The target was an EthD domain-containing protein from Rachicladosporium: MTNLELKDPKVSAPNSSSDGKIGQGLLKRRAGTSHEAFRQYYIEHHGPVALPWCFAMNVKYYAQIHKPLRWANDAVREKYSQTTDLEQWDAVAKMLFPINFDFAEWFASSSVGKRYFQDVILPDERRFLLSNAMEHLQGVDAGSVVGDRVVLIADGKAAVDFQQWEKLFDATE

The starting design was a 74-residue minibinder: MEITISFHPLKHDGENYAQIFVEQEDEEGNKGLLFKASVGVKSDEEEKKLQEKLKEKVKKQYPEYKVEVKVHKN

Modelled complex:
């Protein structure tokens, strides 16, 4: 039993709509870590760490989808199963971004966003994610993967305390 | 319909990383992020292989899209 009162199975997961588009990627744990340690760190530490960055991009929904992972339906499974074995993945990051948000432009032009990512988010990713294998980078369509969902942002509001990281983000200048 | 794969150089603890954004512009002209990732890169050759491999992977996943790679320098 974890301190994961964050997930709320009653909160509907949005899909892409006129109000935004879902970005969704698969994640692998760092070698030598257990699935349980990965899950706890991702939910309780990395999730809150990422929130100020997500709010700066006006992300309205952020959820992590944890093992056991499965494809949402037969059509999705047929599309991905030849190239992607979900059992080798540990989680999905699912975020609802504003429509027409230009990430490359924002990241290149936002000194605060880039510095916080480089100085805070990237180091934290290196603590729990596999980073050195191109074959482990995989985007998947919105709504394609089902699992144990933990919501960190719902309706544009944090579902967890992230005040420590909000203060750090505000001080990153 | 277009997909842009952007590479941004980052550094952490003396090592080089590429922050990657894979973004689409759909048939209605609406832009969105498909996914993002950070990958350690040990050389320019390794980064070029990563660019080619990811471009090929994205082309297979989204055959109806024109796929381009953009490399940012800072």
């Amino acid at each position: 039993m974890t301190n994961l009162e964050l997930k709320d199975p009653k909160v509907s997961a949005p899909n892409s709509s006129s109000d935004g588009k879902i970005g969704q990627g698969l994640l692998k744990r760092r070698a030598g870590t257990s699935h349980e340690a990965f899950r706890q760190y991702y939910i309780e530490h990395h999730g809150p760490v990422a929130l100020p960055w997500c709010f700066a991009m006006n992300v309205k929904y952020y959820a992590q989808i944890h093992k056991p992972l499965r494809w949402a339906n037969d059509a999705v499974r047929e599309k991905y199963s030849q190239t992607t074995d979900l059992e080798q993945w540990d989680a999905v990051a699912k975020m609802l971004f504003p429509i027409n948000f230009d990430f490359a432009e924002w990241f290149a032009s936002s000194s605060v966003g880039k510095r916080y990512f480089q100085d805070v988010i990237l180091p934290d990713e290196r603590r729990f994610l596999l980073s050195n294998a191109m074959e482990h980078l995989q985007g998947v369509d919105a709504g394609s993967v089902v699992g144990d969902r933990v919501v960190l942002i719902a309706d544009g509001k944090a579902a967890v305390d992230f005040q420590q990281w909000e203060k750090l983000f505000d001080a990153t200048e | 319909m277009e997909i842009t794969i952007s590479f941004h150089p980052l550094k952490h603890d003396g090592e080089n990383y590429a922050q990657i954004f894979v973004e689409q512009e759909d048939e209605e002209g609406n832009k969105g992020l498909l996914f993002k990732a950070s990958v350690g890169v040990k050389s320019d050759e390794e980064e070029k292989k990563l660019q080619e491999k990811l471009k090929e992977k994205v082309k297979k996943q989204y055959p109806e899209y024109k796929v381009e790679v953009k490399v940012h320098k800072n």

The site centred on a hydrophobic, largely helical surface comprising Trp53, Phe103, Phe107, Phe117 and Leu122, bordered by polar residues and the segment from Met134 to Gly139. The binder met it with three strands and a helix. Numbered residues belong to the target unless assigned to the binder, and all substitutions were in the binder. Each mutant was compared with its parent, the best design at that point. All structures and changes in binding were computed, not measured.

The first mutant combined K31M and S38T in strand 3. The lysine had hydrogen-bonded to Asn100 through its backbone and formed a salt bridge with Asp102, while the serine had hydrogen-bonded to Glu125. Predicted affinity fell sharply. The binder could not be placed reliably, so loss of the salt bridge was only a possible cause.

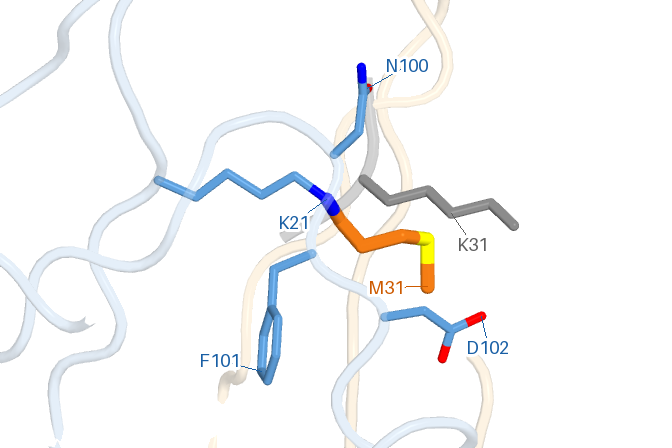
K31M near Asn100 and Asp102, with the old side chain gray, the new one orange and target residues blue. Only one of the repeated predictions is pictured each time, with dashes for its possible hydrogen bonds; the discussion ignores those that don't recur across predictions.

H8I, A37F and S38V replaced residues that had contacted Ala104 and Phe107, Leu137, and Glu125, respectively. This mutant was far inferior by the score. Isoleucine added Ala108, phenylalanine lay against Ala133 and Met134, and valine traded the hydrogen bond for packing on Phe117 and Leu122. Several other binder residues lost Leu122, suggesting that the added bulk disturbed the sheet's fit.

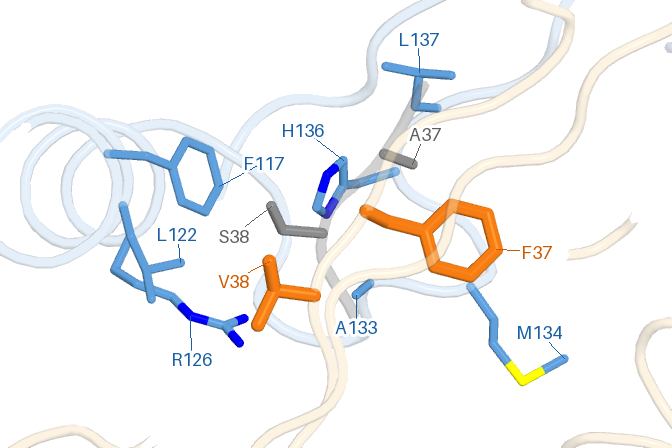
S38V and A37F with Phe117, Leu122, Met134 and Leu137.

F21R replaced a ring resting on Phe103 and Phe107, and the accompanying G32I a glycine that grazed Lys21. The pair was predicted to diminish binding greatly. No dependable pose emerged. A charge among aromatic rings could have been costly, as could a branched side chain in place of glycine.

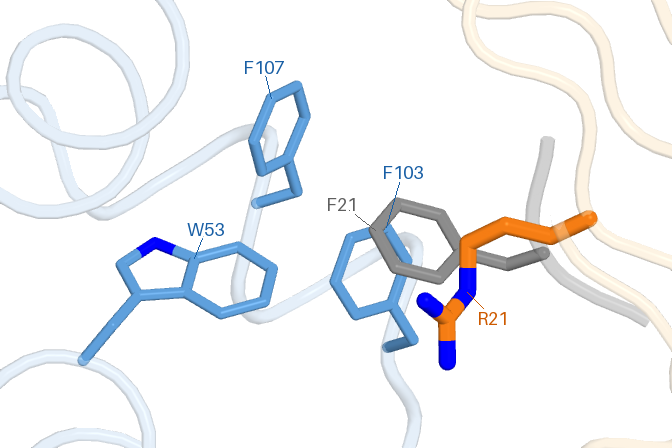
F21R with Trp53, Phe103 and Phe107.

In the binder's helix, K53W and L54Y altered neighbours that had both packed against Met134. Predicted affinity fell. Tyrosine retained Met134, tryptophan found no stable partner, and the binder shifted, losing contacts with Leu122 and Phe103. The larger rings may have been hard to accommodate in the original orientation.

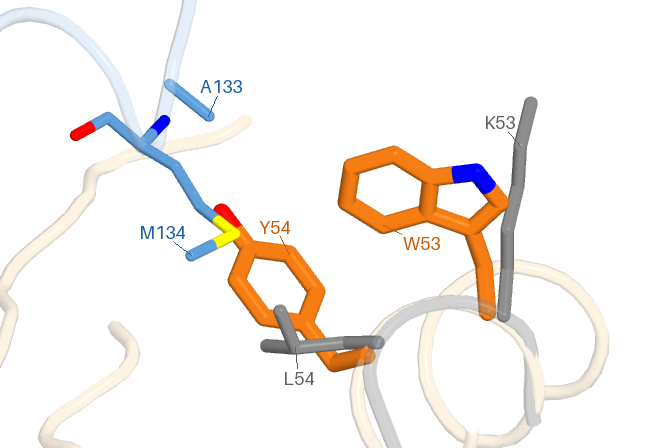
L54Y and K53W near Ala133 and Met134, with the old binder overlaid on the new pose.

The next mutant carried L10M, L54K and N74S. Binder Leu10 had nestled among Phe107, Lys114, Phe117, Gln118 and Leu122, the helix leucine had touched Met134, and the terminal asparagine had brushed Lys114. By the score, it was far inferior to the parent. Methionine lost Phe117 and Leu122, lysine left Met134, and serine stayed marginal. Poorer hydrophobic packing at both leucine sites was a plausible cause.

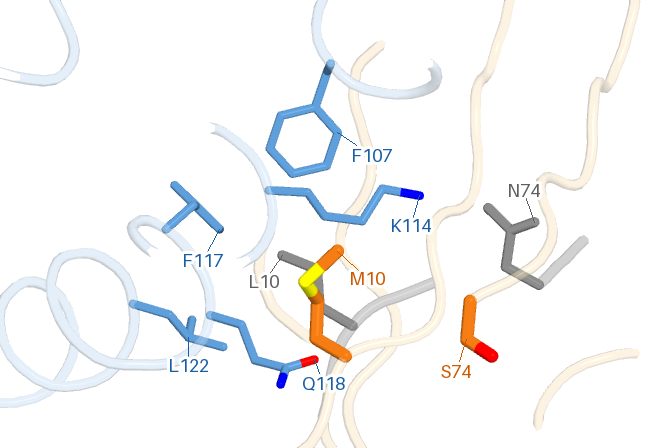
L10M and N74S with Phe107, Lys114, Phe117 and Leu122.

E23D, L33K and L50F were tested together. The glutamate had hydrogen-bonded to the backbone of Phe103 and Ala104, binder Leu33 had rested on Phe97 and Phe103, and binder Leu50 on Met134. Predicted affinity fell steeply. The shorter aspartate lost those bonds yet remained near the like-charged Asp102, lysine abandoned the aromatic contacts, and phenylalanine kept Met134. Either loss could have contributed.

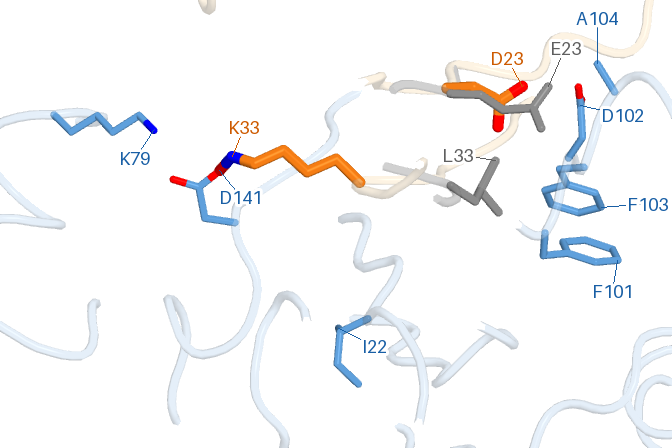
E23D and L33K with Ile22, Asp102, Phe103 and Ala104.

L10F alone changed the leucine lying among Phe107, Lys114, Phe117, Gln118 and Leu122. It was predicted to diminish binding severely. The complex could not be modelled with confidence, but a rigid ring probably fitted poorly in a space suited to leucine.

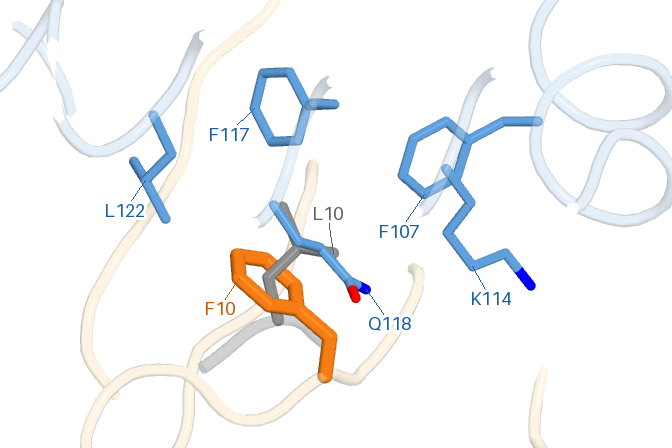
L10F with Phe107, Phe117, Gln118 and Leu122.

H12Y and F35M replaced a histidine packed against Leu122, Pro123 and Arg126 and a phenylalanine touching Gly139. Predicted affinity rose, and this mutant became the parent. Tyrosine kept the histidine's partners, while methionine extended along Leu137, Gln138 and Gly139. A broader ring and a more flexible chain may each have improved the fit, although their effects were not separated.

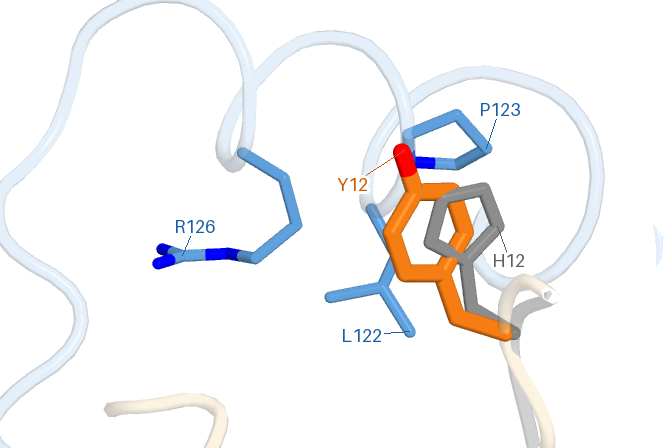
H12Y with Leu122, Pro123 and Arg126.

N30Q, L33Y and Q61L followed. The asparagine had contacted Ile99 and Asn100, the leucine Phe97 and Phe103, and the glutamine had hydrogen-bonded to the Gly139 backbone. The mutant was inferior by the score. Tyrosine packed on Gly23 instead of the aromatic pair, and the other new residues made only glancing contact. Lost packing and lost hydrogen bonding were both candidate causes.

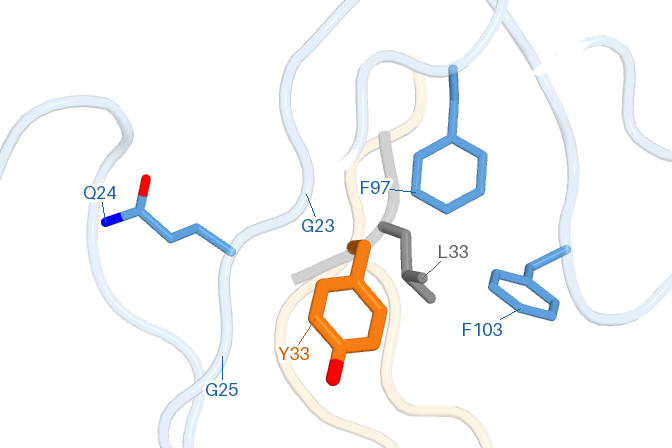
L33Y with Gly23, Phe97 and Phe103.

H8F changed only the strand 1 histidine that lay on Ala104 and Phe107. It was predicted to boost binding and was carried forward. Phenylalanine kept both partners and added Ala108, probably because a nonpolar ring better matched this patch. Isoleucine had reached the same residues earlier, hinting that its companion substitutions caused that decline.

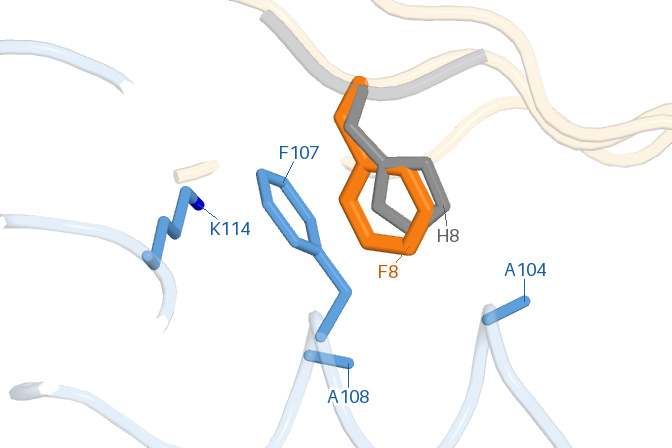
H8F with Ala104, Phe107 and Ala108.

Q19M, E47H and Q61E came next. Binder Gln19 had packed on Phe107 and Phe117, whereas binder Glu47 had no persistent contact and binder Gln61 by now only skimmed the target. The mutant was superior by the score and became the parent. Methionine added Trp53, while both new helix residues remained peripheral. Replacing a polar amide within an aromatic cluster was the likeliest benefit, though it was not tested alone.

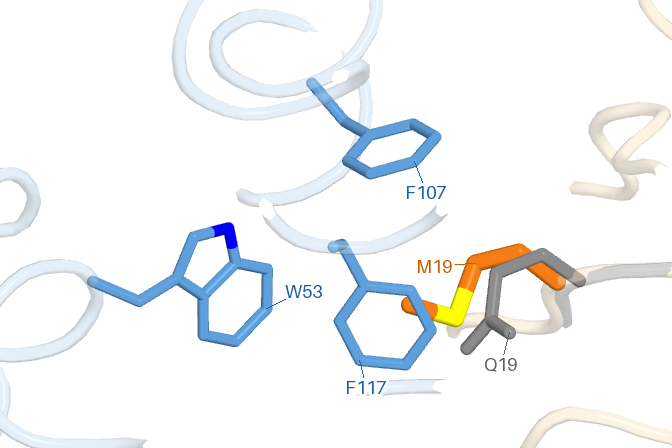
Q19M with Trp53, Phe107 and Phe117.

L10S and N74E altered the leucine contacting Phe107, Phe117, Gln118 and Leu122 and the asparagine whose backbone now hydrogen-bonded to Lys114. Predicted affinity fell. Glutamate preserved that bond, but serine scarcely reached Gln118 and Leu122, presumably leaving the hydrophobic space underfilled.

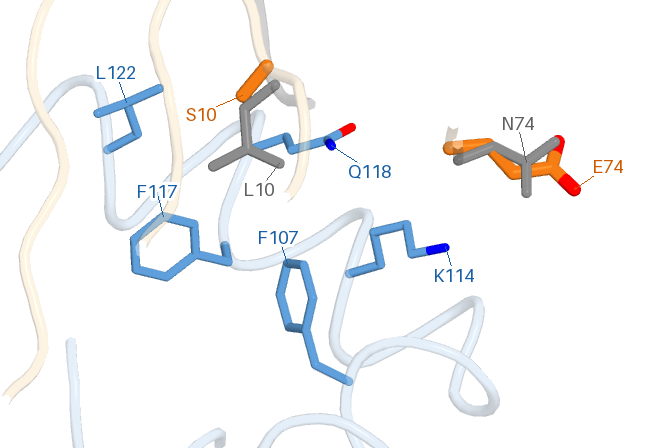
L10S and N74E with Lys114, Phe117, Gln118 and Leu122.

M19F and L33V replaced the methionine against Trp53, Phe107 and Phe117 and the leucine against Phe97 and Phe103. Together they were predicted to diminish binding. The new ring exchanged Trp53 for Phe103, valine retained only Phe97, and binder Phe21 lost Phe107. Crowding within the aromatic cluster was one possible explanation.

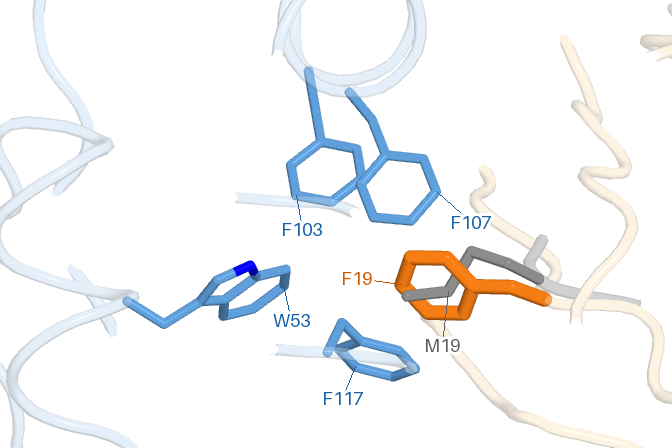
M19F with Trp53, Phe103, Phe107 and Phe117.

G40E added a side chain at a strand 3 position lacking any stable target contact. Predicted affinity was essentially unchanged, and the parent was retained. Glutamate only brushed Ser131, consistent with a position outside the main interface.

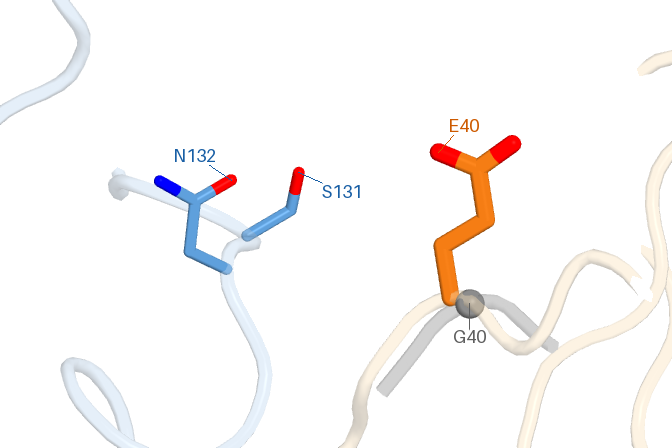
G40E near Ser131 and Asn132.

Q24K and G40L changed a glutamine that grazed Lys21 and that same glycine. The mutant was comparable by the score and was not adopted. Neither new side chain engaged the target steadily. Contacts with Leu137 and Gln138 were lost elsewhere, apparently at little cost.

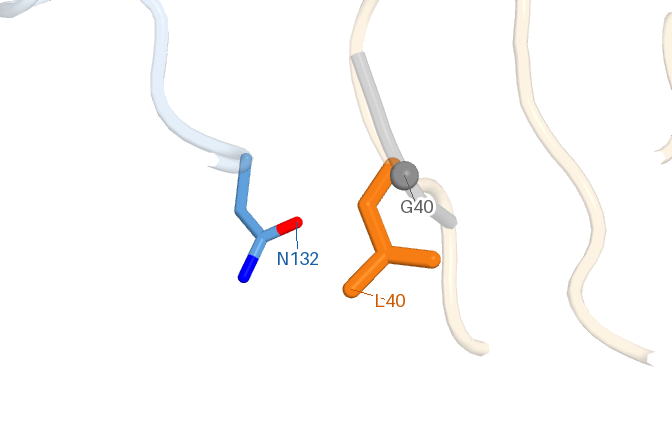
G40L near Asn132.

F21G and L33V shortened residues that had packed on Phe103 and, respectively, Phe107 and Phe97. Predicted binding stayed about level, and the parent was kept. Glycine hardly touched Phe103 and valine held only Phe97, but binder Met19 reached Phe103, and backbone hydrogen bonds formed with Asn100 and Gln24. These gains may have offset the lost packing. Tolerance of L33V here also pointed to M19F as the likelier liability in the earlier pairing.

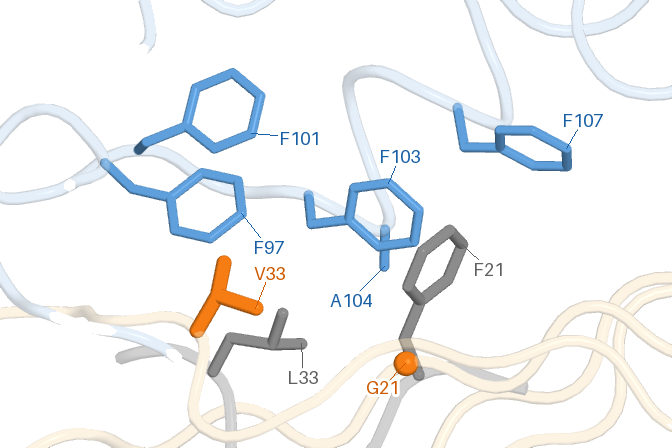
L33V and F21G with Phe97, Phe103 and Phe107.

L34T replaced a strand 3 leucine in faint contact with Gln24 and Gly139. Predicted affinity fell. Threonine made the same faint contacts, which did not explain the result. Elsewhere, the salt bridge from binder Asp26 to Lys21 and the hydrogen bond to Lys114 disappeared, suggesting an indirect effect.

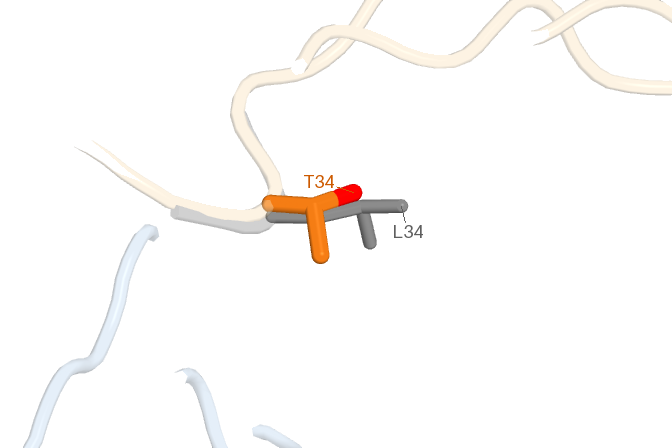
L34T, with no target residue close enough to be drawn.

The best design carried H8F, H12Y, Q19M, F35M, E47H and Q61E. It was far superior to the start by the score and had a confidently modelled interface: MEITISFFPLKYDGENYAMIFVEQEDEEGNKGLLMKASVGVKSDEEHKKLQEKLKEKVKKEYPEYKVEVKVHKN

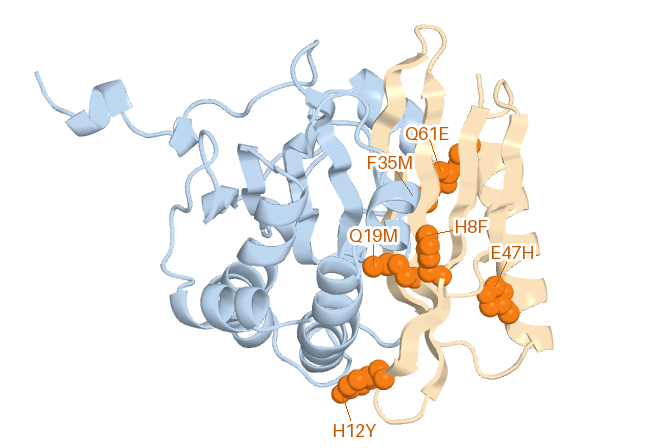
The final complex, with the target pale blue, the binder pale orange and the substituted side chains as orange spheres.

Overall, the predictions favored well-fitted hydrophobic side chains across the binder's sheet: phenylalanine at position 8 against Ala104, Phe107 and Ala108, leucine at 10 against Phe117 and Leu122, and an aliphatic residue at 33 against Phe97. Tyrosine at 12 and methionines at 19 and 35 were also favored, though only tested alongside other substitutions. Around this core, the best design retained binder Glu23 bonded to the target backbone, binder Asp26 and Lys31 in salt bridges, and binder Ser38 bonded to Glu125.

The predictions argued against replacing binder Leu10 or placing threonine at 34. Less directly, combined substitutions disfavored shortening binder Glu23, positive charge at 21 or 33, branching at 38, and aromatic rings at 19, 37, 53 or 54. Position 40 tolerated change without predicted benefit, and the ring at 21 appeared dispensable when other contacts compensated.